Q: The target is an SRPBCC family protein from Actinomycetota, or possibly one domain of it.

Target sequence: MHIEAQTTIARPRSEVFSHLAHAERLPEYVTQFAWVKQVSPGEPARGTQYSYKMARGPAESTFEWTEFEEPSRLAWHGPPAKAGPGSMEPAGSWALSDEGEGTRVTLVMAPKPGGLFKLMAPLMSGSMRKGNARALELLKQQLEGGTNPPS

Starting minibinder: SGVELTPEIEEFLEKVLNNSKGAIEEDRSVEDIADKFEEIIDGNEEKFEELAEIFKSALESEGVLDEEFRRMFRRLVEAIELALRRYRRRKQ

Here is the predicted structure of the unmutated complex.
């Protein structure tokens, strides 16, 4: 699957990158997450690992930063997460480029579906596209507002 | 029904999706989706019953499915059950 969304954020790339690199903040703009917790030591970098739980699911799983090119690019990957007759292996990327004094943000969601979800992928892609657009909208509001994350 | 799909059921699911994808993506009513299923239900009752059980199995799992995906699977189960009821009445 390959789901791409873009927005522009009126903040420098370094600020946007730093926010995205701290993946414990994901639930603030990706509301499908109940929580995300860094489980490897140190500041975020290539190889930093996170544990997470979805808001409507009991399963805990992990992902890591597989690419970490400050201030321009992040990529993540995690093991396949199973759900009955299907599975989903998380993968994707953030790409940041200058747009005037602000940042163009490109989000790519490229999970690998398995079993039932591989066959259902065309239908699931539509929901993911809407979710990506909403996540970018919330991220933009959060960074451009600068003071109060949603609670 | 098991958690793994047989090649026969995978092929049938592809046929169902080719027939019904537009109605599902457009968020049309369960009745509209059932109308699409009825177009291919003759001779395929047992395959539709098996698909419903597979979709229910995904719903019983809480792993990777968010609420929007869960809604989609619920609507598919409801549409299959409606199509089967309509078909069985016509055969009486």
């Amino acid at each position: 699957m390959h789901i791409e969304a873009q927005t522009t954020i009126a903040r420098p790339r370094s600020e946007v990158f730093s926010h995205l690199a701290h993946a414990e903040r994901l639930p603030e703009y990706v509301t499908q997450f109940a929580w995300v917790k860094q489980v490897s030591p140190g500041e975020p970098a290539r190889g930093t690992q996170y544990s997470y739980k979805m808001a409507r699911g009991p399963a805990e799983s992990t992902f890591e930063w597989t690419e970490f090119e400050e201030p321009s690019r992040l990529a993540w990957h995690g093991p396949p997460a199973k759900a009955g007759p299907g599975s989903m292996e998380p993968a994707g990327s953030w790409a940041l480029s200058d747009e005037g004094e602000g940042t163009r943000v490109t989000l790519v969601m490229a999970p690998k579906p398995g079993g039932l979800f591989k066959l259902m992928a065309p239908l699931m892609s539509g929901s993911m596209r809407k979710g990506n657009a909403r996540a970018l909208e919330l991220l933009k509001q959060q960074l451009e507002g600068g003071t109060n994350p949603p609670s | 029904s098991g958690v793994e799909l047989t090649p026969e059921i995978e092929e049938f699911l592809e046929k169902v999706l080719n027939n019904s994808k537009g109605a599902i993506e457009e968020d049309r009513s369960v009745e509209d989706i059932a109308d699409k299923f009825e177009e291919i239900i003759d001779g395929n009752e047992e395959k539709f019953e098996e698909l419903a059980e597979i979709f229910k199995s995904a719903l019983e799992s809480e792993g990777v499915l968010d609420e929007e995906f869960r809604r989609m699977f619920r609507r598919l189960v409801e549409a299959i059950e409606l199509a089967l009821r309509r078909y069985r009445r016509r055969k009486q």

A: All the structures discussed here are computed, and each effect is judged at the predicted interface rather than measured.

Q: What does L13K/E68D do to the binder?

A: It brings a large predicted loss. Binder L13, in helix 1, lies against the target's L119 and M120, while E68, in helix 4, only grazes target S127. After the substitutions, the model cannot place the binder with confidence. A charged lysine facing greasy side chains is the likelier cause, though the two changes are not separated. The starting design remains the incumbent.

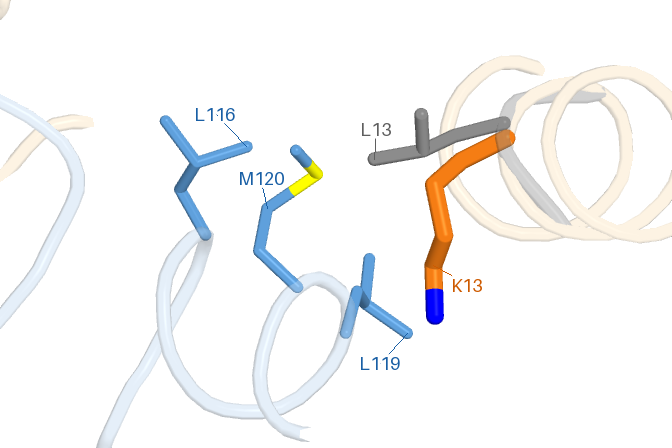
L13K is overlaid on the earlier design's pose near target L116, L119 and M120, with the old side chain gray, the new one orange and target residues blue. The close-ups each come from a single predicted structure, whose polar contacts are dashed; some don't hold up in repeat predictions, and the text doesn't count them.

Q: How about E25Y/F55V, in helices 1 and 3?

A: Computed binding goes down, so neither is kept. Binder E25 touches target L123, and tyrosine extends that to L119 and P122, with a hydrogen bond to the L119 backbone. But where binder F55 covers target L116 and M120, the smaller valine reaches only L116. The binder settles differently, and its L13 also leaves target M120. Thinner hydrophobic packing may outweigh what the tyrosine adds.

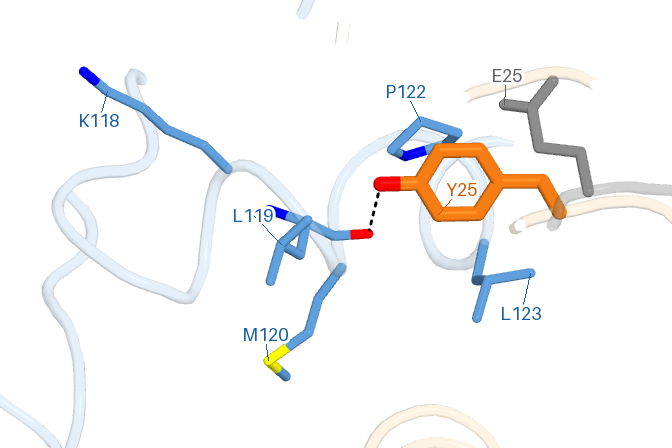
E25Y is shown beside target L119, P122 and L123, with the old binder overlaid on the new pose.

Q: What happens with L5R/E62L, both in binder loops?

A: The pair is predicted to diminish binding and is dropped. Position 5 trades a hydrophobic contact with target L116 for contact with P85 and a hydrogen bond to its backbone. Position 62 moves from target G57 and P58 to F117, while binder V64 loses hold of target A81 and F117. Either substitution could be responsible.

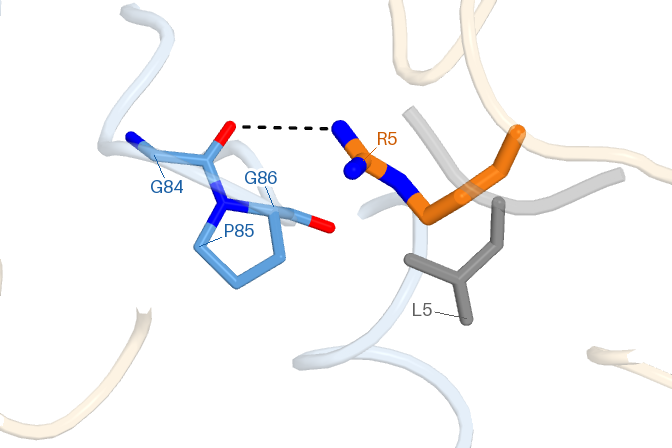
L5R appears near target G84, P85 and G86, with the old binder superposed on the new pose.

Q: And E62A alone?

A: Computed binding is essentially unchanged, and the incumbent stays. Alanine gives up the glutamate's contacts with target G57 and P58 and merely brushes R56 and A83. The long acidic side chain appears dispensable.

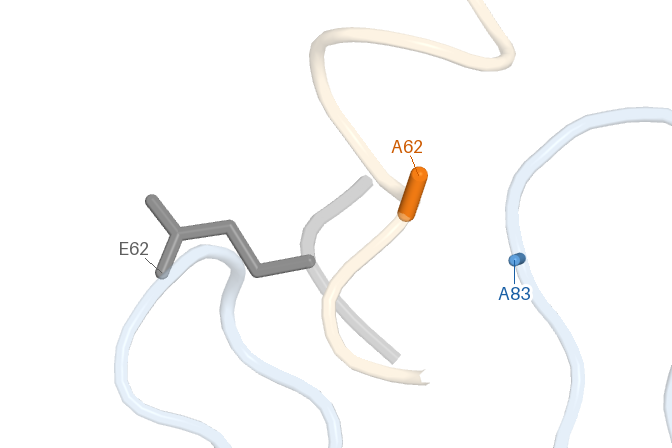
E62A is shown with target A83.

Q: What comes of I54F, in helix 3?

A: The design is far less likely to bind, by the model, and is set aside. Binder I54 fits against target P85 and L116, but with phenylalanine no reliable arrangement of the complex emerges. Both residues are hydrophobic, so shape is the probable issue: a broad, rigid ring may not fit this space.

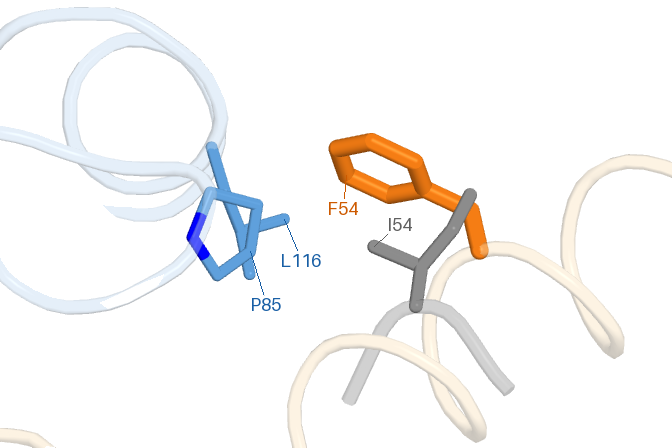
I54F is drawn next to target P85 and L116.

Q: What about S61D, further along that helix?

A: There is no clear predicted gain or loss, so serine stays. Like serine, aspartate touches target A83 and hydrogen-bonds to the G84 backbone. Either small polar side chain seems able to serve this target loop.

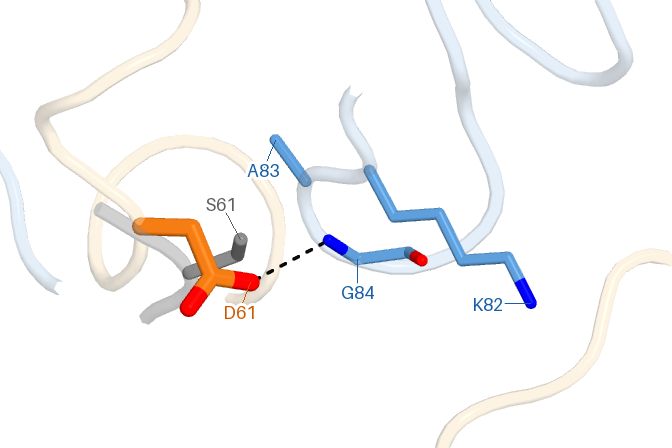
S61D is shown beside target K82, A83 and G84.

Q: How does E10Q/S57R fare?

A: Computed binding holds level, and the incumbent stands. In helix 1, glutamine rests on target L119 as glutamate does, suggesting that the contact needs no charge. In helix 3, serine only skims target G84 and P85, and arginine leans more fully on P85, without evident benefit.

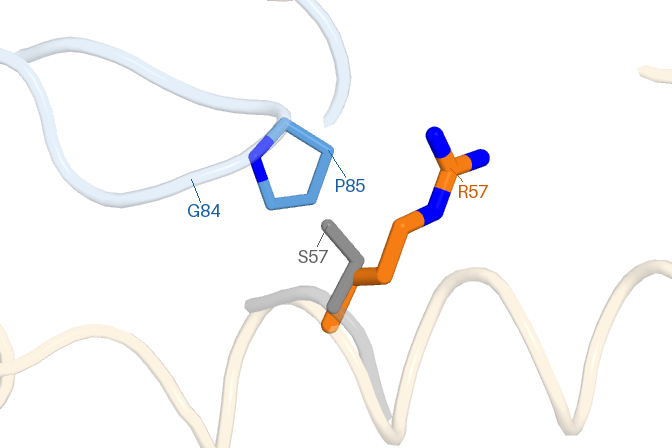
S57R appears alongside target G84 and P85.

Q: What if E67R reverses a charge in helix 4?

A: The design is about as likely to bind, by the model, and is not adopted. Binder E67 forms a salt bridge with target R56, whereas arginine finds no lasting partner. Binder D66 meanwhile exchanges its contact with target Q32 for a hydrogen bond to S127. Either that compensates or the bridge contributes little.

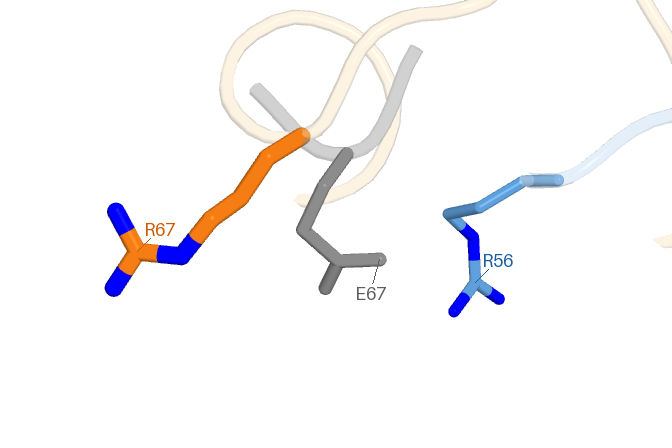
E67R is shown with target R56.

Q: And L5Y/E67L?

A: Predicted binding stays about the same, as does the incumbent. Tyrosine keeps the leucine's contact with target L116 and adds G115, so the binder's opening loop has room for a ring. Leucine at 67 gives up the bridge to target R56, again at no net cost, though binder E68 picks up a salt bridge with target K130.

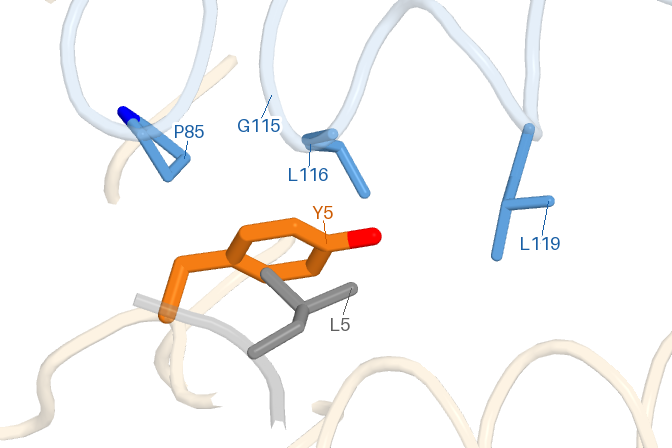
L5Y is drawn among target P85, G115, L116 and L119.

Q: What does R70Y do, in helix 4?

A: It yields a predicted gain and becomes the incumbent. Binder R70 sits close to target R56, putting positive charges together. Tyrosine is neutral and lies against that arginine, so relief of repulsion is a reasonable explanation. Binder V64 also gains a backbone hydrogen bond with target K82, while binder I54 and A58 slip off target P85.

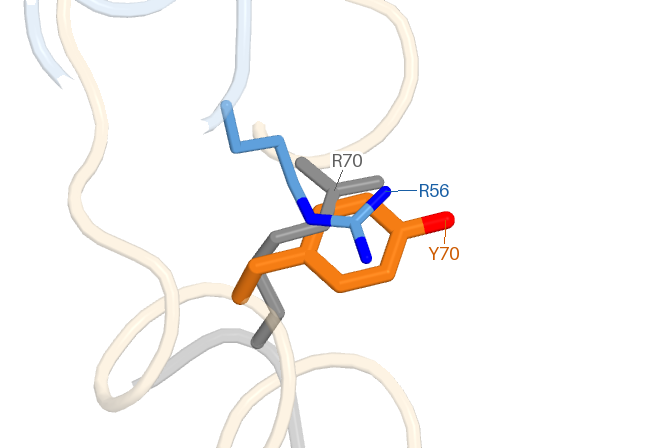
R70Y is shown next to target R56.

Q: What about M72L/F73Y in the same helix?

A: Computed binding hardly moves, so the R70Y design carries on. Leucine takes over the methionine's contact with target L123, and tyrosine meets target L116, F117 and M120 just as phenylalanine does. These conservative substitutions seem to preserve the hydrophobic fit without improving it.

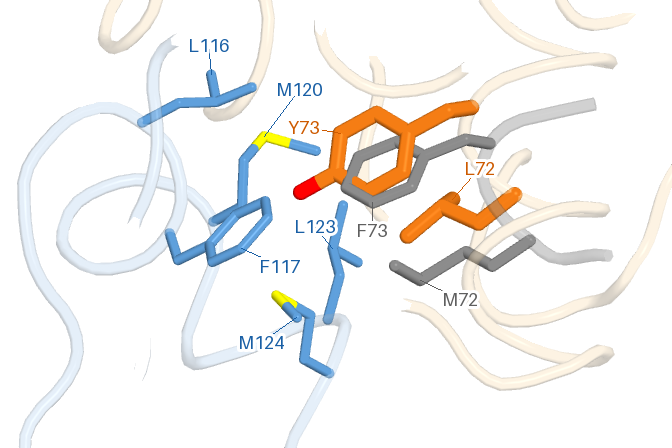
M72L and F73Y appear with target L116, F117, M120, L123 and M124.

Q: How does I54M/F69Q turn out?

A: It is predicted to boost binding, and both substitutions join R70Y in the incumbent. Binder I54 now touches only target L116, and methionine reaches P85 as well; its flexible chain may fit where phenylalanine apparently cannot. In helix 4, binder F69 lies across target M124, S127 and M128. Glutamine lets go of M128 but stays against M124, hydrogen-bonding to its backbone and to S127, which suits this partly polar stretch of helix. The credit cannot be divided between the two.

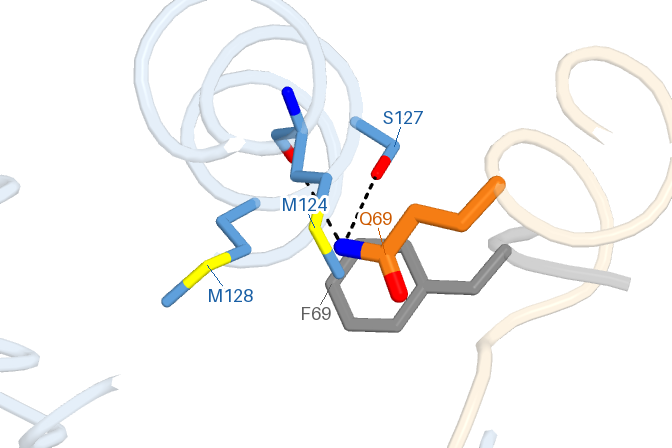
F69Q is shown beside target M124, S127 and M128.

Q: What is the effect of L13F/F73M?

A: Computed binding drops sharply, and the incumbent is retained. Phenylalanine at 13 still meets target L119 and M120. At 73, however, the ring spans target F117, M120 and M124, and methionine keeps only M120. The binder repositions, with its L17 leaving target M120 and its M54 leaving target P85. Extra bulk at 13, the missing ring at 73, or both may unsettle the hydrophobic center.

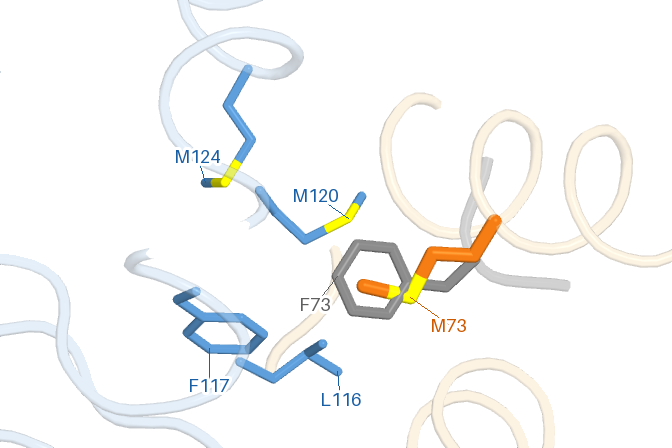
F73M is drawn with target L116, F117, M120 and M124.

Q: And E39K/I40V, in helix 2?

A: The prediction is much the same, and neither is taken up. Neither position makes consistent contact with the target before or after, which probably explains why even a charge reversal passes unnoticed.

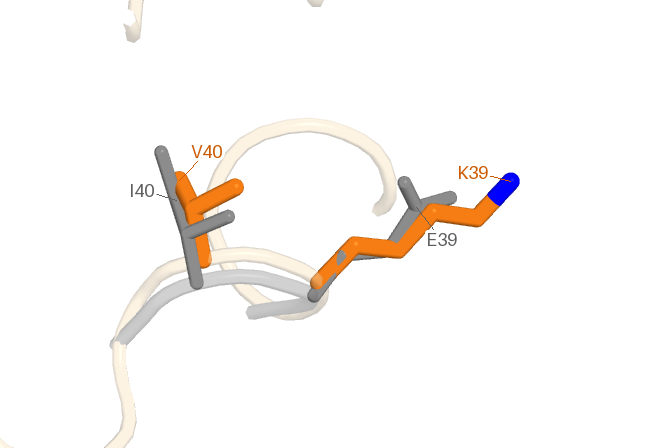
E39K and I40V are shown, with no target residue near enough to draw.

Q: What does E62G do?

A: It gives no appreciable predicted change, so the incumbent holds. The glutamate touches target P58, while glycine makes only glancing contact with R56, G57 and A83. Binder V3 gains contacts with target K82, P85 and G86, and binder V64 loses A83. As with alanine, trimming this loop side chain seems to cost little.

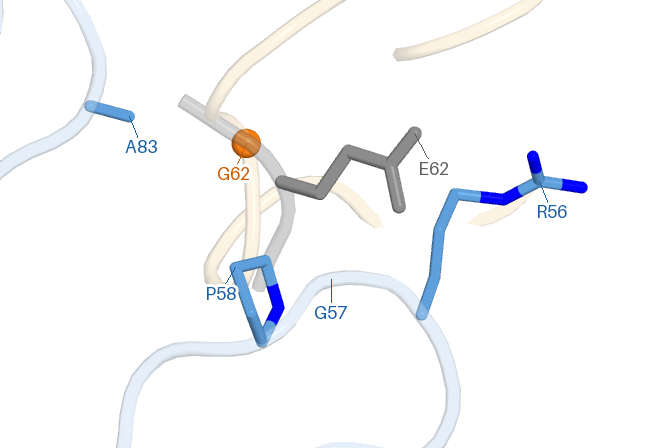
E62G appears near target R56, G57, P58 and A83.

Q: What about E62G/Y70E?

A: Computed binding goes up, and this design becomes the incumbent. Where tyrosine lies against target R56, glutamate forms a salt bridge with it. G62 again only brushes that target loop, and binder V3 gains a backbone hydrogen bond with target G115. Since E62G alone is neutral, Y70E probably drives the gain, although glycine may assist. Position 70 thus improves from positive to neutral to negative, as expected opposite an arginine.

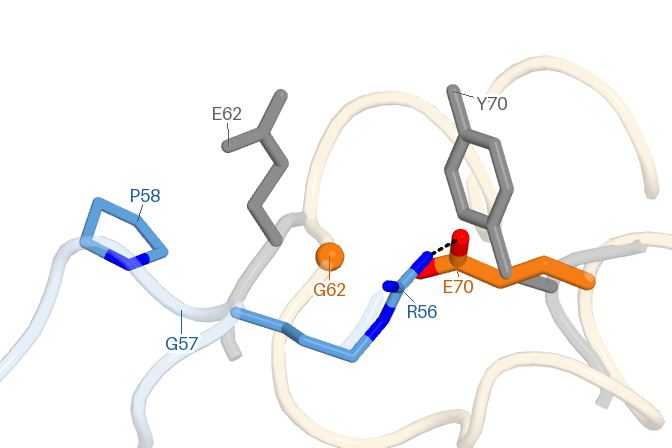
E62G and Y70E are shown with target R56, G57 and P58.

Q: How does L5F compare?

A: It leaves the design about equally likely to bind, by the model, and leucine stays. Both side chains rest against target G115 and L116. As with tyrosine, a ring is accommodated here but offers no evident advantage.

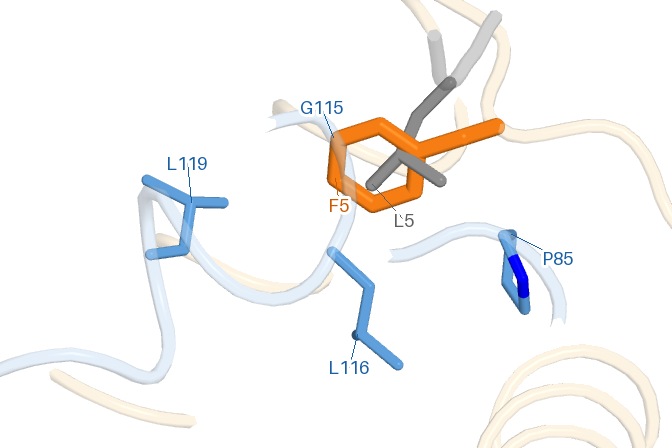
L5F is drawn near target P85, G115, L116 and L119.

Q: And A58G/E67D?

A: The result is a predicted loss, so the incumbent is unchanged. Binder A58, in helix 3, touches target F117, whereas glycine only skims A83, G84 and P85. Aspartate at 67 keeps the contact with target R56 and adds a salt bridge, but binder V3 and L5 lose contacts with the target. Earlier designs tolerate changes at 67, so suspicion falls on glycine, which removes a methyl group and tends to weaken helices. That remains an inference.

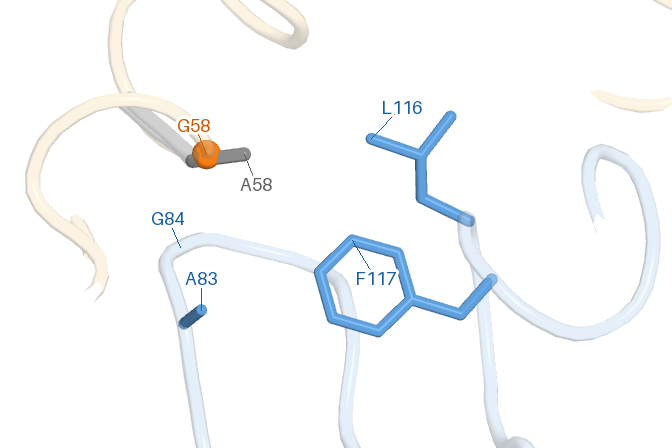
A58G is shown with target A83, G84, L116 and F117.

Q: Which design comes out best overall?

A: The one carrying I54M/E62G/F69Q/R70E relative to the start. It shows a large predicted gain over the starting design, and its interface is modelled with confidence.

Final sequence: SGVELTPEIEEFLEKVLNNSKGAIEEDRSVEDIADKFEEIIDGNEEKFEELAEMFKSALESGGVLDEEQERMFRRLVEAIELALRRYRRRKQ

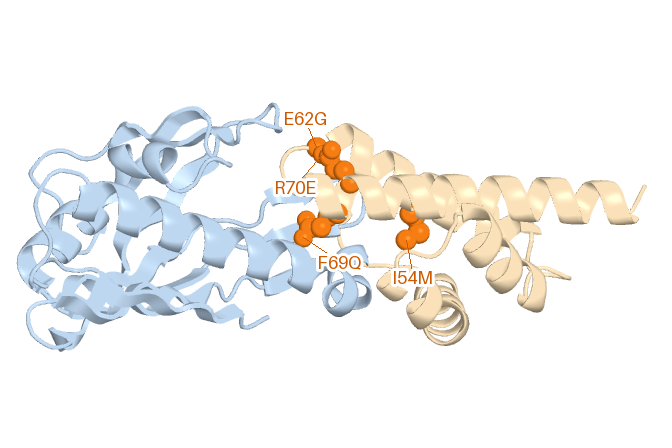
The whole final complex is shown with the target pale blue, the binder pale orange and the side chains that differ from the start as orange spheres.

Q: What does this target want from a binder?

A: The predictions favor close hydrophobic cover of target L116, F117, L119, M120 and L123. Binder L13, L17, F55, A58, L65, M72 and F73 supply much of it. The better designs keep leucine at 13, alanine at 58 and aromatic rings at 55 and 73, although the evidence against replacing them comes from paired substitutions. Position 54, facing target P85 and L116, suits a non-aromatic hydrophobic residue such as methionine, while position 5 accepts leucine or a ring.

Around that center, the predictions favor polar partners: an acid at binder 70 for target R56, serine or aspartate at 61 for the target's G84 backbone, and glutamine at 69 for target M124 and S127, the last supported only together with M54. Position 62 can be small, and the salt bridge from 67 appears optional.

The clearest things to avoid are phenylalanine at 54 and arginine at 70. More tentatively, the predictions also discourage a positive charge at 5 or 13, extra bulk at 13, and smaller side chains at 55, 58 or 73.